A tryptophan in a loop near the C-terminus of the target, an ABM domain-containing protein from unclassified Gemmatimonadota, marked the site addressed by this nanobody (VHH). The site also took in a helix bearing glutamate, arginine and glutamine side chains. All structures described here were computed, and every gain, loss or absence of change was likewise estimated by calculation rather than measured.

Target sequence: MPKVLTAARVRVAAQNETEYVNTLRELSQFAEARGQRIWLFRNAKDPRLFIEFSESPTEMSHRAQASRLPEEIKLERRLQTIATYAPDAWELWSEVPVATASQA

Starting nanobody sequence: QVQLVESGGGLVQAGGSLRLSCAASGSDFGGGSVGWYRQAPGKQRELVAAIYRFGGIQYADSVKGRFTLSRDNAKNTVYLQMNSLKPEDTAVYYCNVILGDEYWGQGTQVTVSS

A model of the two together, with the target as the first chain:
Amino acid sequence: MPKVLTAARVRVAAQNETEYVNTLRELSQFAEARGQRIWLFRNAKDPRLFIEFSESPTEMSHRAQASRLPEEIKLERRLQTIATYAPDAWELWSEVPVATASQA
Amino acid sequence: QVQLVESGGGLVQAGGSLRLSCAASGSDFGGGSVGWYRQAPGKQRELVAAIYRFGGIQYADSVKGRFTLSRDNAKNTVYLQMNSLKPEDTAVYYCNVILGDEYWGQGTQVTVSS
């Protein structure tokens, strides 16, 4: 099954940035236990705009809310309270391999 | 400045169906967490169904298989289809949206008679 990705654009007010990054860091620890990887990048021109990439081995593992701990759900609710996610934040993308195999 | 308008509540006999709607105005909530909570007299407000980060849907065990949560992003609206209703489902149902802040609707009464 192909890996999947969400690429969520997020606007974060300056006063919320430290809490936003810390909350996302905490969520990353839960995500890594499920094989999910998260990256955060700041927009080059607008310092209030970020993009979160989240990658999972399968769509099911990406969406598996029922396996999340109560602490994780509380952190997710907090994250969305202090950051404004774009309307298409949870659109799912499937990996299309582009790397060419090479001989070592 | 963001408002949630709930509709679709009412009185229905056990075994019947209702469809709750929550229309949001003021912002596009496609990126937000959305859901329904309910509160019966003398009880705490409890989760019924919610869409969280990554689009995962969680249902309370008591409603699984009977209730279906959906959203229509073009209409900025969240729906709760309630089938096979039971007297135990009687409560005020509240729409909840989290996107940059937390928003609650005013509540809509659902009453299921035996």

Residues were numbered sequentially along each chain, not by an antibody scheme. In the starting model, CDR1 lay against target Gln80, Pro87 and Trp90. CDR2 also reached Trp90 and formed a salt bridge with target Glu52, while CDR3 followed the target from Arg77 to Tyr85. Each round applied substitutions to the best design so far.

Round 1 introduced I98L+D101I, and the modelled interface was essentially unchanged. In CDR3, Leu98 still rested on target Arg77 and Gln80 but lacked the isoleucine's contact with Thr81. Binder Ile101 kept the main-chain hydrogen bond to target Thr81, an interaction that needs no particular side chain. Elsewhere, binder Ser33 traded its hydrogen bond to target Gln80 for packing, binder Leu99 gained a main-chain bond to that glutamine, and binder Gln58 met target Ile73. These small shifts may have cancelled out, and the starting design was retained.

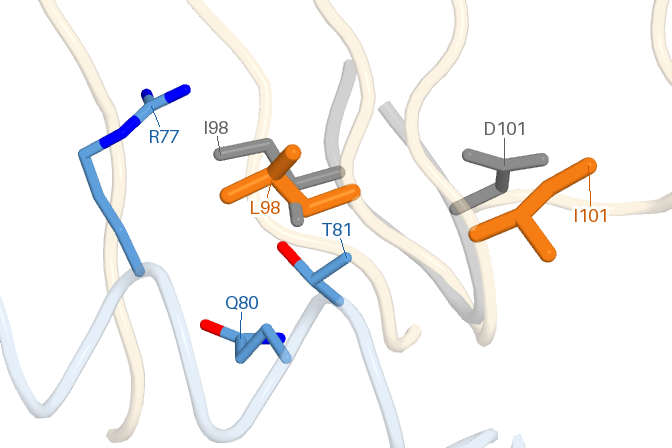
I98L+D101I is shown with target Arg77, Gln80 and Thr81, with old side chains in gray, new ones in orange and target residues in blue. Only one of the repeated predictions is pictured each time, with dashes for its possible hydrogen bonds; a bond that most other predictions lack is treated as absent in the text.

In round 2, D28Y+G100A was strongly disfavored by the calculation. CDR1 position 28 touched target Pro87 as either aspartate or tyrosine. In CDR3, Gly100 had paired its backbone with those of target Gln80 and Ala83, whereas alanine lost the Ala83 bond and leaned on Thr84. Binder Arg53 and Leu99 also lost contact with target Leu79 and Tyr85, respectively. The added methyl group may have disturbed a close approach of the backbones, although a cost from Tyr28 could not be excluded. Neither substitution was kept.

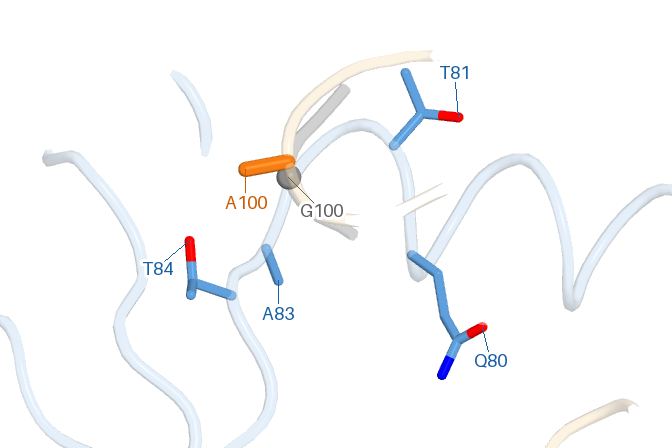
G100A is shown beside target Gln80, Thr81, Ala83 and Thr84.

With S33T+R53I in round 3, the modelled interface deteriorated sharply. The variant could not be placed reliably on the target and was dropped. Before the change, Ser33 in CDR1 had hydrogen-bonded to target Gln80, and Arg53 in CDR2 had formed the salt bridge with target Glu52 while lying against Glu76, Leu79 and Trp90. Isoleucine has neither the reach nor the charge for that bridge, a plausible cause that was not separated from the effect of Thr33.

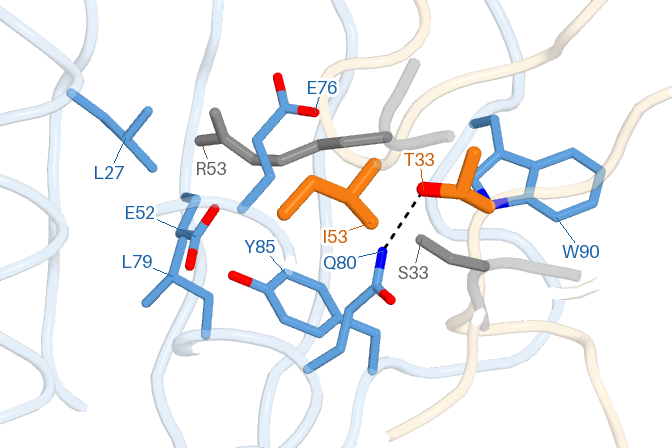
S33T+R53I is shown with target Leu27, Glu52, Glu76, Leu79, Gln80, Tyr85 and Trp90.

Round 4 tested G55H+D101A, which the calculation favored. Gly55 in CDR2 had only grazed target Arg63 and Trp90, whereas histidine packed against the tryptophan. Binder Ala101 preserved the main-chain bond to target Thr81. Added coverage of the indole ring offered one explanation, but removal of the aspartate's charge could also have contributed. Both substitutions were carried forward in the new best design so far.

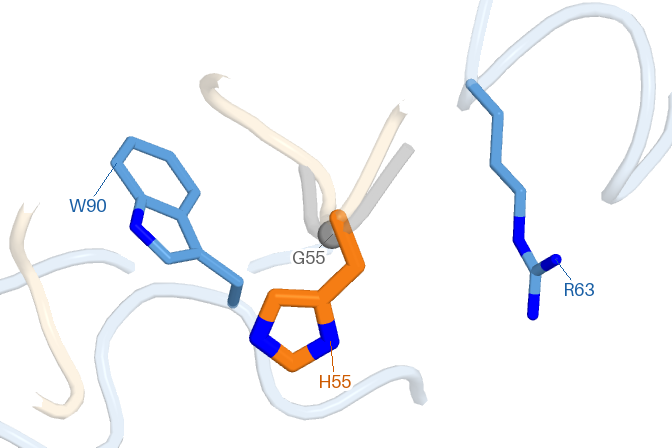
G55H is shown next to target Arg63 and Trp90.

Y52V+I57L, in round 5, made no appreciable difference to the calculation. In CDR2, Tyr52 had contacted target Ile73, while valine contacted Arg68 instead. Binder Leu57 settled against target Gln65, which isoleucine had scarcely reached. Binder Gln58 gained contacts with target Gln65 and Arg68, and framework Tyr37 packed against target Arg77, but binder Ser33 lost a backbone hydrogen bond to target Gln80. This region appeared to accept alternative packing without benefit, so the round 4 design stood.

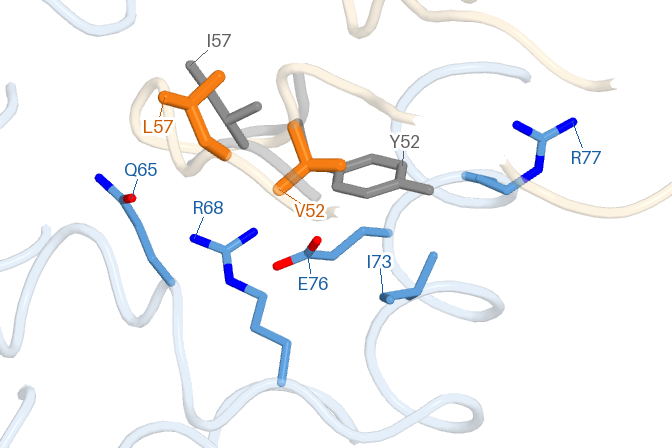
Y52V+I57L is shown among target Gln65, Arg68, Ile73, Glu76 and Arg77.

Round 6 brought R53A+G100V, and the calculation disfavored it heavily. No dependable binding arrangement emerged, and the pair was discarded. In the best design so far, binder Arg53 bridged to target Glu52, made a backbone hydrogen bond to Arg68, and lay along Glu76, Leu79, Gln80 and Trp90. Alanine would forfeit most of this, while valine would add a branched side chain where binder Gly100 approached the target backbone. Either change could have been responsible.

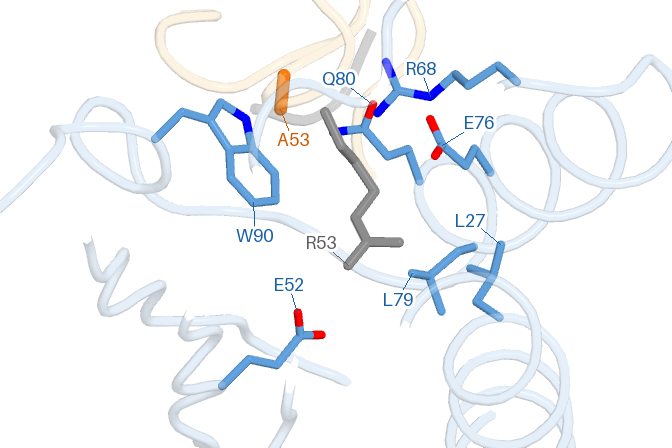
R53A is overlaid on the earlier design's pose with target Leu27, Glu52, Arg68, Glu76, Leu79, Gln80 and Trp90.

In round 7, G32N+G100L caused a large deterioration of the modelled interface. The complex was too uncertain for new contacts to be assigned. Gly32 in CDR1 had sat at the margin of target Gln80 and Trp90, and binder Gly100 had bonded to the main chain of target Gln80 and Ala83. Glycine fits spaces and backbone conformations that other residues often cannot, so crowding or loop distortion was possible at either position. Both glycines stayed.

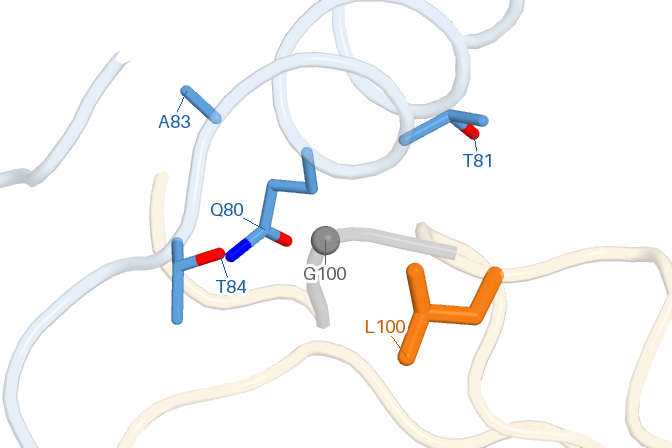
G100L is superimposed on the earlier design's pose near target Gln80, Thr81, Ala83 and Thr84.

The round 8 pair, R53E+I57V, was strongly disfavored, and the calculation found no convincing placement for it. Glutamate at binder position 53 would put a negative charge near target Glu52 and Glu76, where arginine had supplied a complementary one. That reversal seemed a likelier cause than shortening binder Ile57, which hardly touched target Gln65, but the substitutions were not tested apart. Neither was retained.

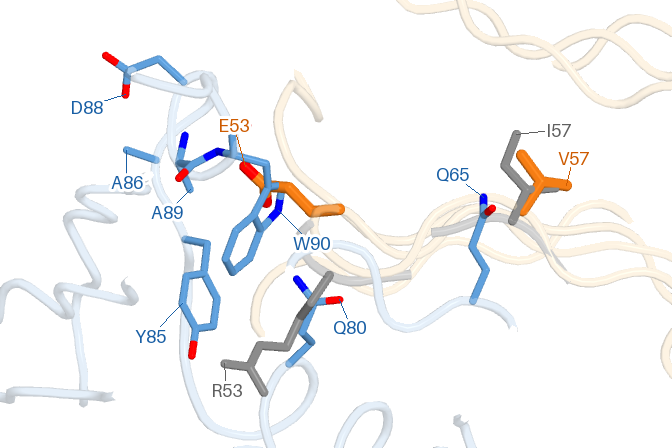
R53E+I57V is laid onto the earlier design's pose with target Gln65, Gln80, Tyr85, Ala86, Asp88, Ala89 and Trp90.

When G31F+G32N was made in round 9, the modelled interface deteriorated severely, leaving no trustworthy model of the complex. Binder Gly31 had made backbone hydrogen bonds to target Gln80 and Trp90, with binder Gly32 just brushing the same residues. Larger side chains may have kept this glycine-rich stretch of CDR1 from presenting its backbone to the target. The variant was set aside.

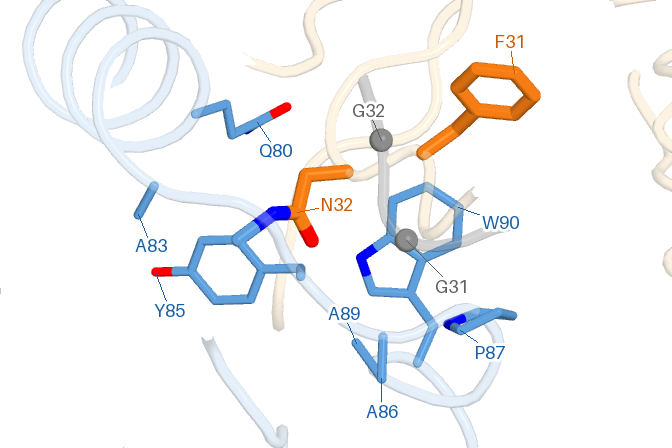
G31F+G32N is shown with target Gln80, Ala83, Tyr85, Ala86, Pro87, Ala89 and Trp90.

Round 10 examined R53I+I98N, which was disfavored by a wide margin and not kept. Its position on the target remained unresolved. Besides removing the partner of target Glu52, the pair put a polar amide where binder Ile98 had rested against target Arg77, Gln80 and Thr81. Those residues offer nonpolar carbon surface despite their polar ends, and asparagine would probably cover it less well.

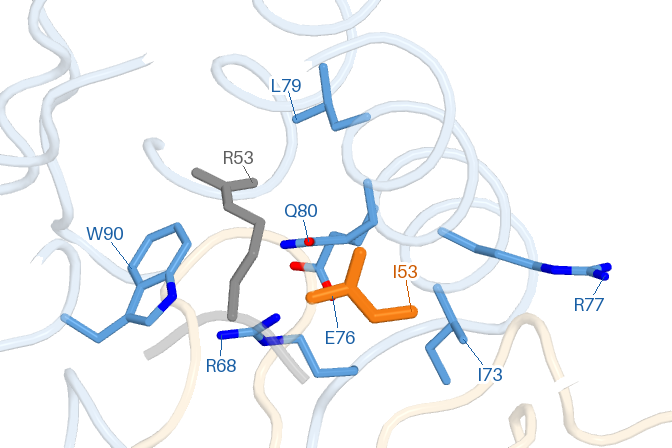
R53I is shown amid target Arg68, Ile73, Glu76, Arg77, Leu79, Gln80 and Trp90.

After R53L+G100N in round 11, the modelled interface deteriorated. Binder Leu53 still contacted target Glu76, Gln80 and Trp90, but the Glu52 salt bridge, the Arg68 hydrogen bond and the Leu79 contact were gone. Binder Phe54 also parted from target Gln36. Binder Asn100, by contrast, maintained the main-chain bonds to target Gln80 and Ala83 and added packing against Ala83 and Thr84. The visible losses thus pointed toward position 53, without clearing Asn100. The round 4 design remained the best so far.

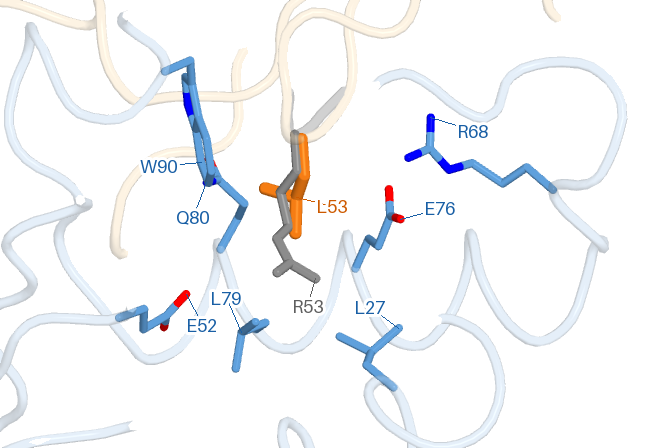
R53L is shown with target Leu27, Glu52, Arg68, Glu76, Leu79, Gln80 and Trp90.

Round 12 applied G30V+Y52D, and the calculation strongly disfavored it, yielding no reliable complex. Gly30 in CDR1 had only skimmed target Ala86, Pro87 and Trp90, so any cost of valine may have come from crowding or loop shape. Aspartate at binder position 52 replaced the ring that lay on target Ile73 with a charged group, which may have suited this surface less than tyrosine or valine did. Both substitutions were dropped.

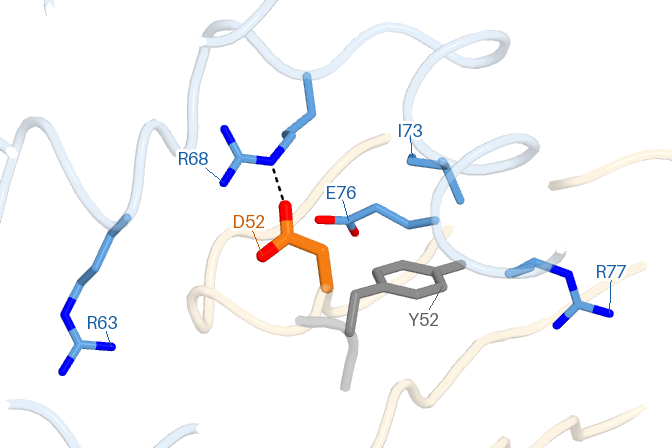
Y52D is shown near target Arg63, Arg68, Ile73, Glu76 and Arg77.

R53T+I57R followed in round 13, with a marked deterioration of the modelled interface. Of the arginine's partners on the target, binder Thr53 kept only Trp90. The new arginine at binder position 57 remained at the fringe of target Gln65 and did not replace the salt bridge. Some packing appeared elsewhere, but binder Gly31 and Asn96 lost hydrogen bonds to target Gln80 and Arg77, respectively, and binder Phe54 lost target Gln36. The location of the positive charge therefore seemed to matter more than the net charge of CDR2. The pair was not carried forward.

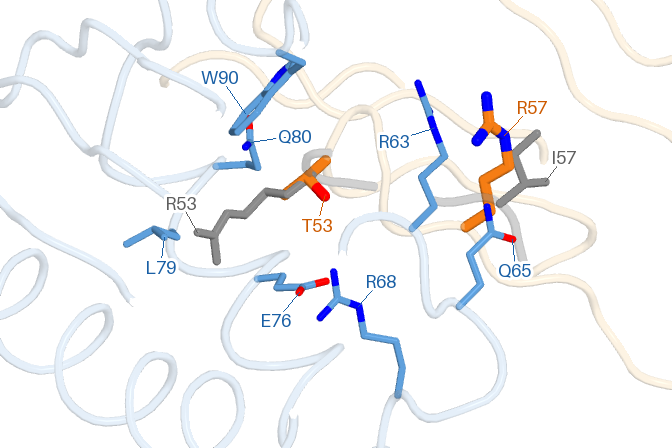
R53T+I57R is shown with target Arg63, Gln65, Arg68, Glu76, Leu79, Gln80 and Trp90.

In round 14, F54I+A101H was disfavored by the calculation. Phe54 in CDR2 had nestled among target Gln36, Ser54, His62 and Trp90. Isoleucine kept His62 and Trp90, reached Thr6 and made a backbone hydrogen bond to Arg63, but lost Gln36 and Ser54. Among other shifts, binder His55 moved from target Trp90 to Arg68, and binder Arg53 exchanged its contact with target Leu79 for a hydrogen bond to Tyr85. Since binder His101 preserved the bond to target Thr81, a poorer fit without the aromatic ring was the likelier explanation. Neither substitution was adopted.

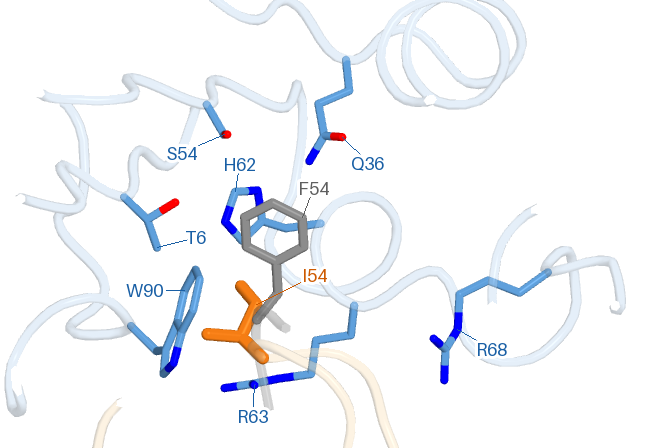
F54I is shown among target Thr6, Gln36, Ser54, His62, Arg63, Arg68 and Trp90.

Round 15 introduced S33L+H55M, and the modelled interface improved. Binder Ser33 had hydrogen-bonded to target Gln80, whereas leucine spread across Glu76, Arg77 and Gln80 on the helix. Binder Met55, like histidine, lay against target Trp90. Binder Arg53 gained contact with target Leu27 and a hydrogen bond to Tyr85, while giving up packing against Leu79 and Gln80. Covering the aliphatic parts of the helix side chains may have outweighed the serine's polar bonds, although the share due to methionine was unknown. This variant became the best design so far.

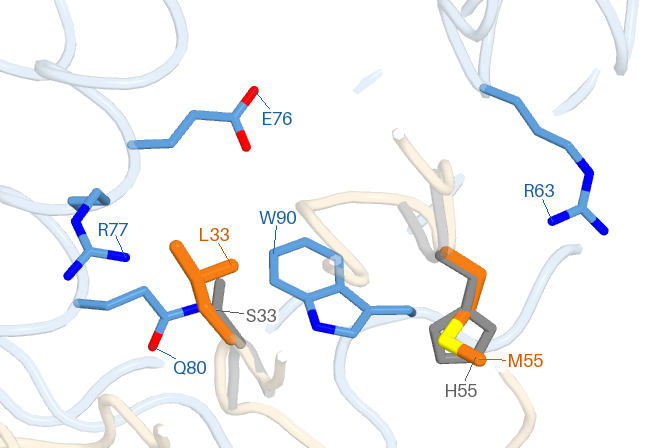
S33L+H55M is shown with target Arg63, Glu76, Arg77, Gln80 and Trp90.

Round 16 tested G100V+E102D, which the calculation disfavored. In CDR3, Asp102 retained the glutamate's salt bridge with target Arg77. Binder Val100, like alanine earlier, kept the main-chain bond to target Gln80 and touched Thr84 but lost the bond to Ala83. Binder Ile98, Leu99 and Arg53 lost contact with target Thr81, Thr84 and Leu27, respectively. Valine may have displaced the loop, or the shorter acid may have pulled on it. The pair was not kept.

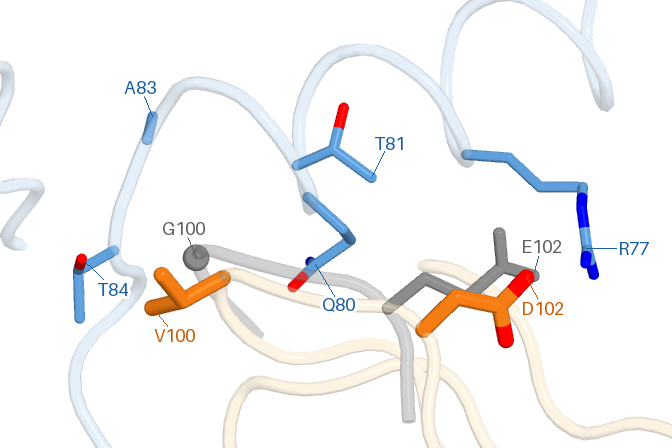
G100V+E102D is shown beside target Arg77, Gln80, Thr81, Ala83 and Thr84.

The best design overall came from round 15 and differed from the start by S33L+G55M+D101A. The calculation favored it over the starting nanobody, and its interface was predicted with moderate confidence.

Final nanobody sequence: QVQLVESGGGLVQAGGSLRLSCAASGSDFGGGLVGWYRQAPGKQRELVAAIYRFMGIQYADSVKGRFTLSRDNAKNTVYLQMNSLKPEDTAVYYCNVILGAEYWGQGTQVTVSS

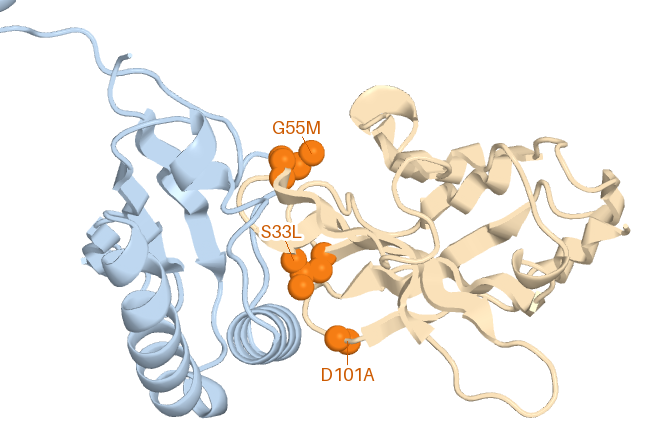
The whole final complex is shown with the target in pale blue, the binder in pale orange and the side chains of S33L+G55M+D101A as orange spheres.

Taken together, the predictions favored a binder with arginine at position 53 to reach target Glu52, and phenylalanine at 54 to fit among target Gln36, Ser54, His62 and Trp90. The favored designs added histidine or methionine at 55 against target Trp90, and the best also had leucine at 33 across the helix, although all substitutions came in pairs and none earned individual credit. Binder Tyr37, Asn96 and Glu102 supplied polar partners for target Arg77, while aliphatic residues at 98 and 99 covered the helix and the following loop. Position 101 accepted varied side chains, and valine at 52 with leucine at 57 was tolerated. The calculation disfavored every variant that replaced Arg53, Gly100 or a glycine at 30 to 32, as well as those carrying Asp52, Ile54 or Asn98. Its preference was for added packing around an intact Arg53 and Phe54, with glycine left at 31 and 100, where the binder's backbone bonded to the target.